Editing a minibinder against a GIY-YIG homing endonuclease

The target was a GIY-YIG homing endonuclease from Pseudomonadota, or possibly one domain of it: MFQPQYFNVHWYGPYSFEDAEALSDPNLVLYMICGTHGIYGKSVPLYIGKTFRTPSKRLGEHKWIEHEPDPVQVYAAAISKPFQAWNEIEHDEEYPAPENSIIEKVESLIIFAHQPVYNSRSKAGTQTVSDDIVIFNTGRRSTLLPELSSMYWYA

The starting design was a 67-residue minibinder: MKKRNALRKFAKALADSDQEADRAIAKAFYAIADIDDEDDFEEALEEIRDYLESSGLLLLWEFVKRQ

Structure prediction before any mutation:
Amino acid sequence: MFQPQYFNVHWYGPYSFEDAEALSDPNLVLYMICGTHGIYGKSVPLYIGKTFRTPSKRLGEHKWIEHEPDPVQVYAAAISKPFQAWNEIEHDEEYPAPENSIIEKVESLIIFAHQPVYNSRSKAGTQTVSDDIVIFNTGRRSTLLPELSSMYWYA
Amino acid sequence: MKKRNALRKFAKALADSDQEADRAIAKAFYAIADIDDEDDFEEALEEIRDYLESSGLLLLWEFVKRQ
Repeated sequence: MFQPQYFNVHWYGPYSFEDAEALSDPNLVLYMICGTHGIYGKSVPLYIGKTFRTPSKRLGEHKWIEHEPDPVQVYAAAISKPFQAWNEIEHDEEYPAPENSIIEKVESLIIFAHQPVYNSRSKAGTQTVSDDIVIFNTGRRSTLLPELSSMYWYA
Repeated sequence: MKKRNALRKFAKALADSDQEADRAIAKAFYAIADIDDEDDFEEALEEIRDYLESSGLLLLWEFVKRQ
């Protein structure tokens, strides 16, 4: 059995759009905007993104939010360091913002798995087969899958 | 001992979830981690496997088993 790198992605929220714009924690490197989908209903992920600063700068770039029929809900998440042992999963002691390449891999897998309507990239599959990763989504995760693996996308 | 600590760590992360299933799993993980007898502990860990798989958490169970 291959031994993947494991990550915990711990989600917080929901926030109103205005409260999400006020978030200042630089360790919140992922965000998810939920709202109404014409087919899938209310409170579904419409967009998943990353930021290397605060979510507030990225949120202002999404002009489509102004045209949503209902107010959106925003969730934000920190990513753990990669771990192989249980003692490395302490969220608030071990979750400084990771390297950009890790944030990009985690974001891409989450986008691929959930296919949010407003995302345009990362929906065709992973670009690498050498990096087996497993993600555990915990906390205030809304409808996100609790567990994701890049290994299952190739079976 | 490492398996019990992994269960407790994941239980802590699951306990504040907005999903009822996650919170139920957190309670089960704490209960299993508190079993003192090693044979009873391993039996309980095996018994929860199908529940975790049906909840979309099979890889989490495999991670704990390897600890």

The binder met the site in three places. Its first and fourth helices lay against a hydrophobic surface that included the target's F83, W86, I89 and F136. Its loop from S17 to Q19 made hydrogen bonds to the target loop from G139 to S142. The backbone of its L58, L59 and L60 bonded to the target's strand residue E147.

All structures and binding outcomes here were predicted, and none was measured. Each round edited the best binder so far, called the reference, and was judged against it.

Round 1 combined F10D and D22L. The binder's F10 had rested among the target's F83, I89 and F136, while D22, in the second helix, had formed a salt bridge with the target's R141. The variant was predicted to bind far worse and could not be placed reliably on the target. Putting a charge among hydrophobic side chains and removing an ion pair were both plausible causes, and the starting design remained the reference.

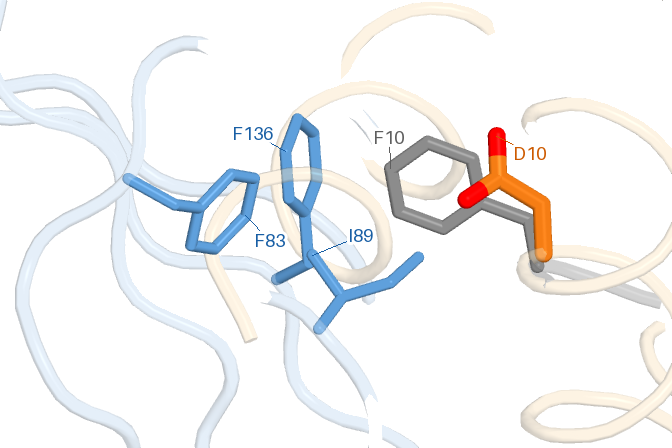
F10D near the target's F83, I89 and F136, with the variant laid onto the earlier pose, the old side chain gray, the new one orange and target residues blue. These views use one predicted model apiece and draw its polar contacts as dashes; a bond that most other predictions lack is treated as absent in the text.

Round 2 made A13L in the first helix, where alanine had touched the target's T138. The edit was predicted to bind better and became the reference. Leucine met the same threonine, and its larger side chain probably filled space that a methyl group had left open.

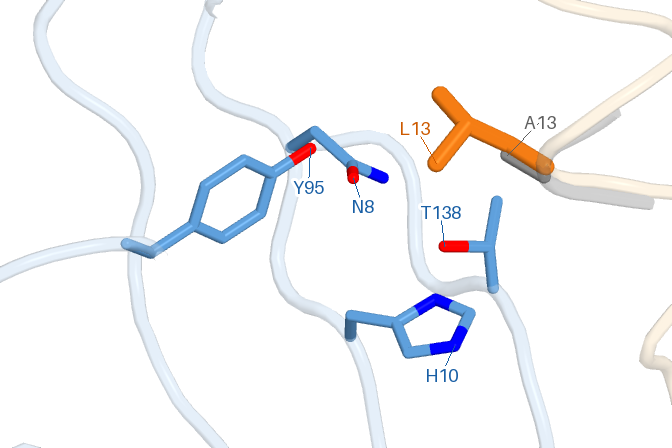
A13L with the target's N8, H10, Y95 and T138.

Round 3 paired N5W with D18Y. N5 had leaned on the target's W86. D18 had touched the target's R140 and hydrogen-bonded to the backbone of G139, R141 and S142. The calculation strongly disfavored the pair. W5 moved to the target's N87, and Y18 reached its P14 and bonded to R140, but the old bonds at position 18 vanished, as did the one from S17. A bulky ring probably could not replace a short carboxylate, though the tryptophan may also have contributed.

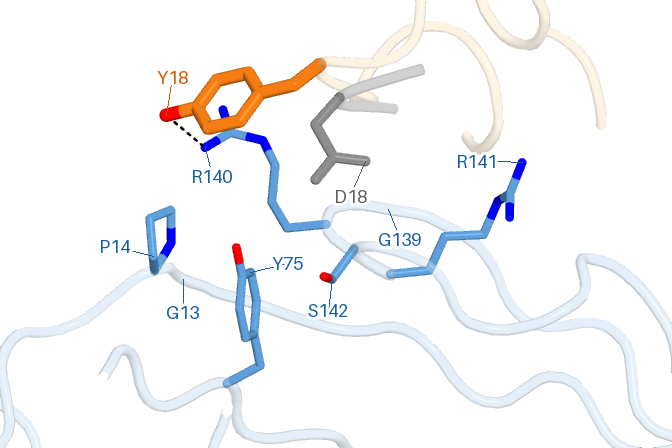
D18Y with the target's G13, P14, Y75 and G139 to S142.

In round 4, S17E replaced a loop serine that had bonded to the backbone of the target's G139. This variant was predicted to bind much more weakly. Glutamate kept a bond to G139 and even added a salt bridge with the target's R141, yet neighboring D18 lost its hydrogen bonds. The longer side chain seemed to gain its ion pair at the expense of the loop's fit.

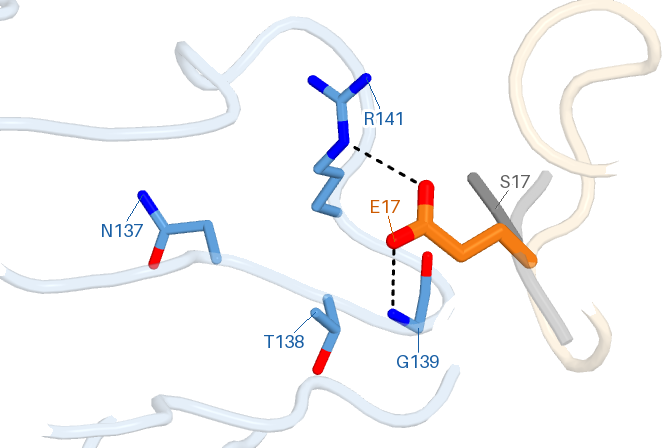
S17E with the target's N137, T138, G139 and R141.

Round 5 tried F63Y in the fourth helix, where phenylalanine had contacted the target's Y6 and its stretch from F83 to W86. Predicted binding stayed about the same, and the edit was not kept. Tyrosine held on to Y6 and F83 only, while the binder's L13 picked up the target's H10 and W86. Gains there may have offset losses here and elsewhere.

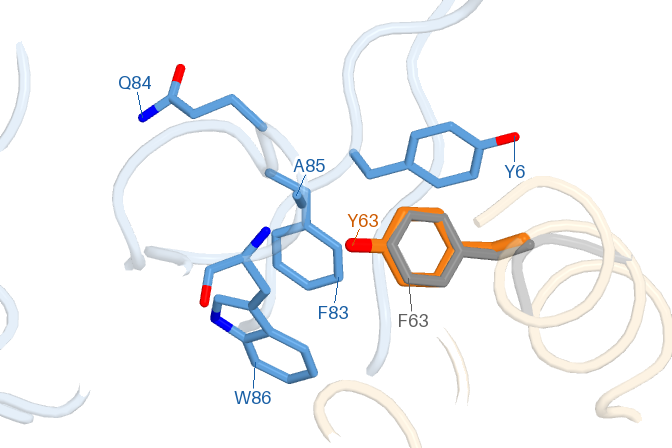
F63Y with the target's Y6, F83, Q84, A85 and W86.

Round 6 introduced A6T at a first-helix position facing the target's W86. The calculation neither favored nor disfavored it, so alanine stayed. Threonine touched the same tryptophan, which suggested room for a slightly larger side chain but little to gain from one.

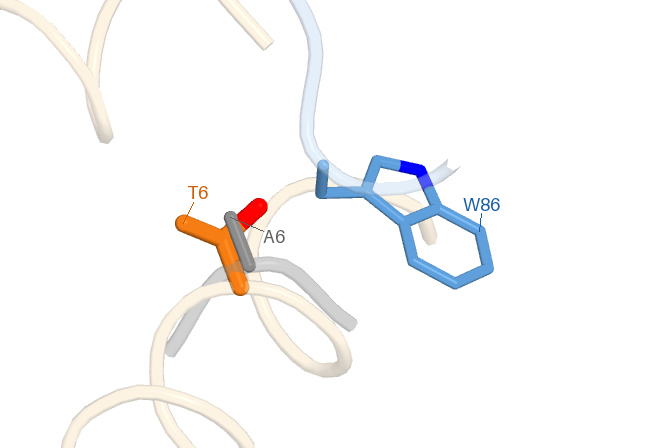
A6T beside the target's W86.

Round 7 turned to the adjacent asparagine, also against the target's W86, with N5M. The edit was computed to be roughly neutral and was left behind. Methionine preserved the contact, so this position apparently accepted either a polar or a nonpolar side chain.

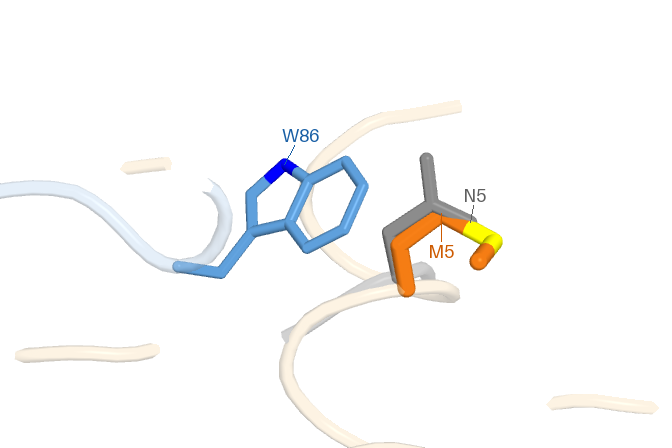
N5M beside the target's W86.

Round 8 made Q19E. The loop glutamine had lain along the target's R141 and bonded to the backbone of S142. The change was computed to be highly unfavorable. Glutamate hardly reached either residue, and D18 lost its hydrogen bonds while forming a salt bridge with the target's R140. Unlike glutamine, glutamate's carboxylate cannot donate a hydrogen bond, and another negative charge beside D18 may have unsettled the loop.

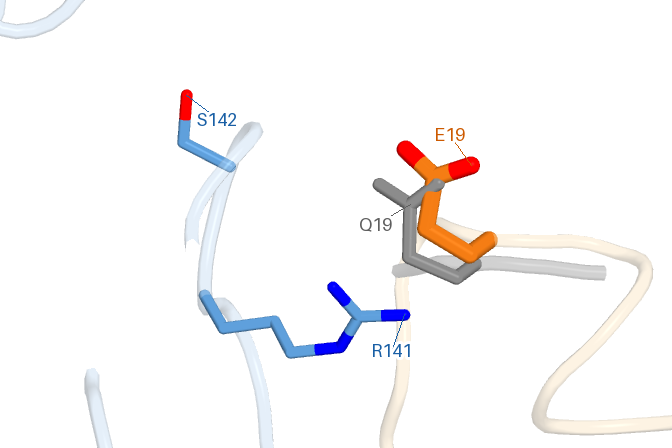
Q19E with the target's R141 and S142.

Round 9 tested D18L alone, replacing the aspartate that had bonded along the target's G139 to S142 loop. The design was predicted to bind far worse. Leucine only grazed R141 and made none of those bonds. Although similar to aspartate in shape, it had no side-chain oxygen to accept hydrogen bonds from the target's backbone, which likely explained the loss.

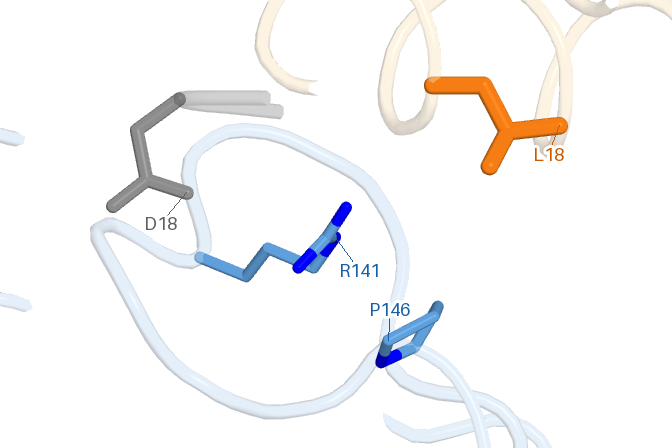
D18L with the target's R141 and P146, the old binder laid onto the new pose.

In round 10, L60N changed a fourth-helix leucine that had touched the target's F136 and bonded through its backbone to E147. The calculation disfavored it by a wide margin. Asparagine retained both interactions, but the binder's F10 lost F136, and its N5 and Q67 lost the target's W86. A polar amide probably suited this hydrophobic cluster poorly, even while remaining in contact.

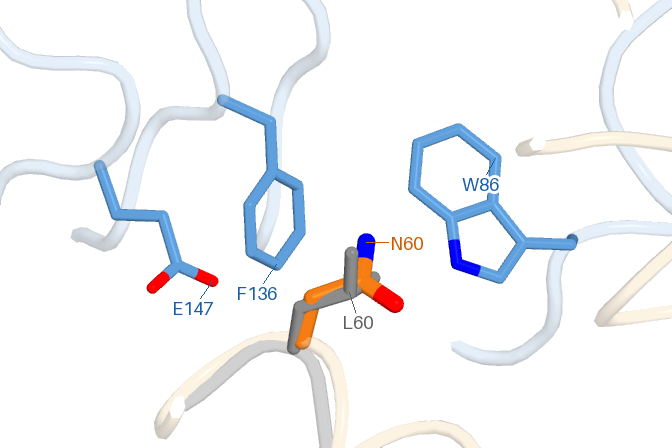
L60N with the target's W86, F136 and E147.

Round 11 combined G56D and L57I at the start of the fourth helix. G56 had only brushed the target's P146 and E147, and L57 had rested on P146. The pair was predicted to bind about as well as the reference and was not adopted. Both new residues touched P146, and the binder's K12 gained a salt bridge with the target's E93. These added contacts brought no evident benefit.

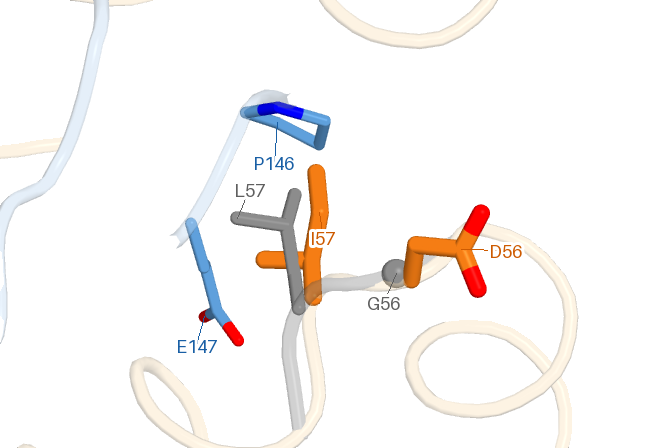
G56D and L57I with the target's P146 and E147.

Round 12 made D18S, again replacing the aspartate bonded to the target loop around R141. It was predicted to bind more weakly, though the drop was smaller than with leucine. Serine kept the contact with the target's R140 but lost the hydrogen bonds. A small polar residue was perhaps easier to accommodate, yet too short to stand in for the carboxylate.

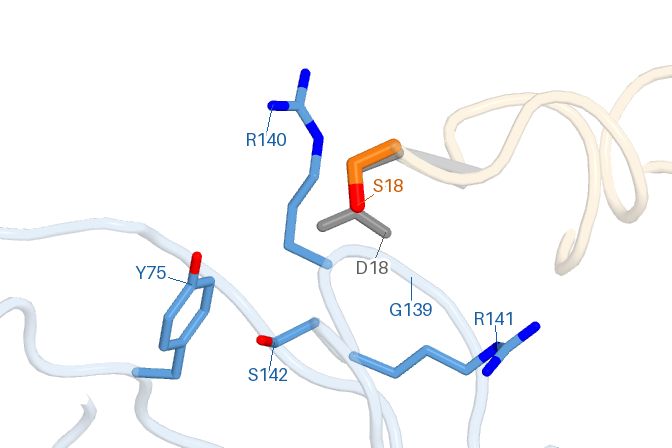
D18S with the target's Y75 and G139 to S142.

Round 13 joined N5V to D18Y, altering the binder's contact with the target's W86 and its bonds to the G139 to S142 loop. The combination was computed to be very unfavorable. Valine scarcely met W86, while tyrosine again reached the target's P14 and R140 without the old backbone bonds. The similar result with two different residues at position 5 pointed toward D18Y as the main cause, although it was never tested alone.

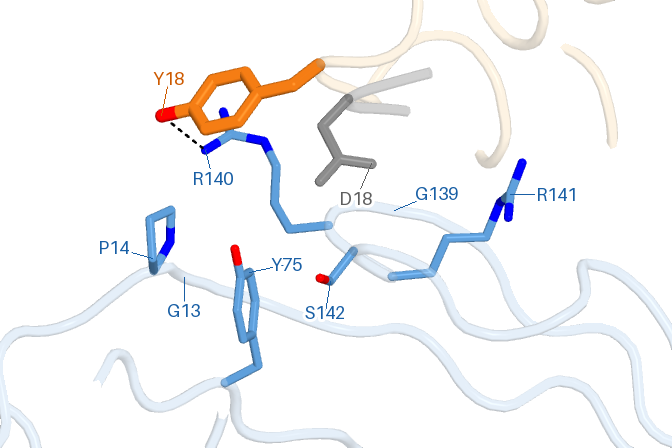
D18Y with the target's G13, P14, Y75 and G139 to S142.

Round 14 brought together K2P and L57W. K2, near the binder's N-terminus, had touched the target's W86, and L57 had touched its P146. The variant was predicted to bind more tightly, and both edits entered the reference. Proline made little contact with W86, whereas tryptophan spread across the target's F136, P146 and E147. That broader coverage was a plausible source of the gain, but neither edit was isolated. D18 lost its backbone bond to the target's G139 while keeping its bonds to R141 and S142.

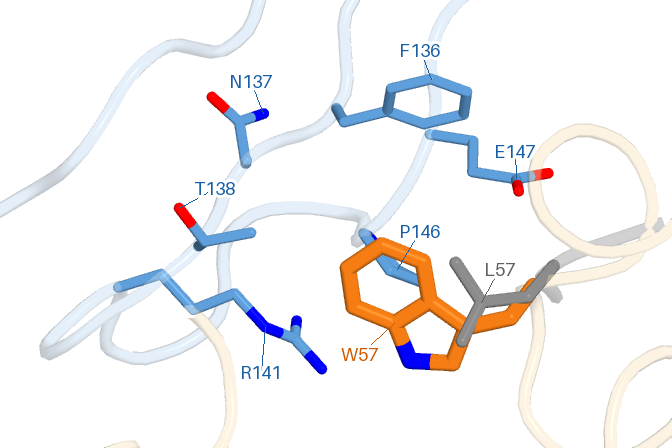
L57W with the target's F136, N137, T138, R141, P146 and E147.

Round 15 applied D18I and F63N to this new reference. D18 had bonded to the target's R141 and S142, and F63 had lain against its Y6, F83, A85 and W86. The calculation disfavored the pair. Isoleucine touched the target's Y75 and R140 without hydrogen bonds, and asparagine traded the ring's packing for bonds to the backbone of Q84 and W86. Either loss could have accounted for the result.

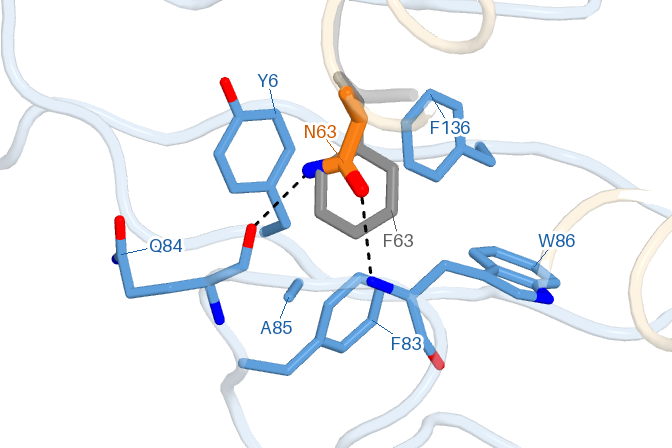
F63N with the target's Y6, F83 to W86 and F136.

Round 16 paired A6V with R66K. The binder's A6 had touched the target's W86, and R66, in the fourth helix, had hydrogen-bonded to the target's Y6. Predicted binding was essentially unchanged, so the reference stood. Valine maintained the W86 contact, while lysine lost the bond and only skimmed Y6. That bond appeared dispensable, unless valine or new contacts elsewhere compensated.

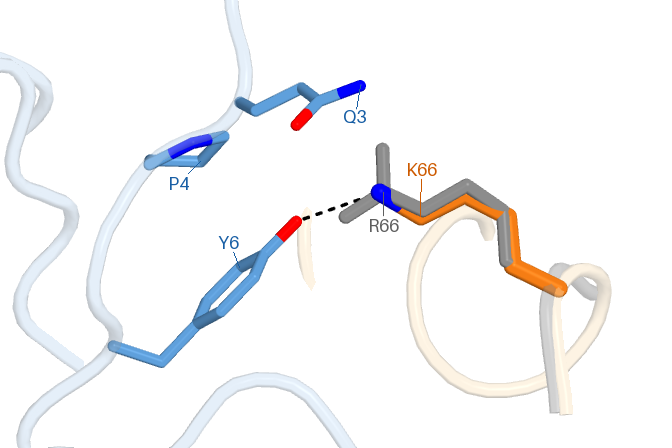
R66K with the target's Q3, P4 and Y6.

The best design overall came from round 14 and carried K2P, A13L and L57W. It was predicted to bind far better than the starting design, with a confidently modelled interface.

Its sequence was: MPKRNALRKFAKLLADSDQEADRAIAKAFYAIADIDDEDDFEEALEEIRDYLESSGWLLLWEFVKRQ

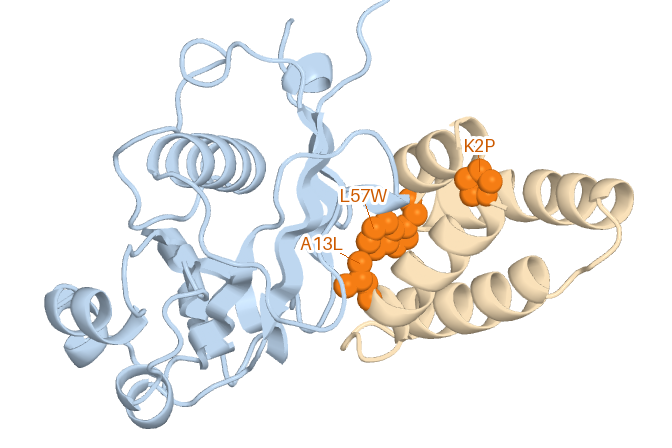
The final complex, with the target pale blue, the binder pale orange and the side chains that differ from the start as orange spheres.

Against this target, the predictions favored hydrophobic side chains over the surface around F83, W86 and F136. In the binder, that meant leucine at 60, leucine rather than alanine at 13 against the target's T138, and probably tryptophan at 57 and aromatic rings at 10 and 63. Positions 5 and 6 tolerated modest changes without predicted gain. The backbone of binder residues 58 to 60 remained bonded to the target's E147.

At the target's G139 to S142 loop, the predictions favored precise hydrogen bonding from serine at 17, aspartate at 18 and neutral glutamine at 19. D22 paired with the target's R141, though its contribution was never isolated. Every variant that replaced D18 was disfavored. The changes to avoid, by these calculations, were glutamate at 17 or 19, despite the target's nearby arginines, and polar side chains in the hydrophobic cluster, most clearly at 60.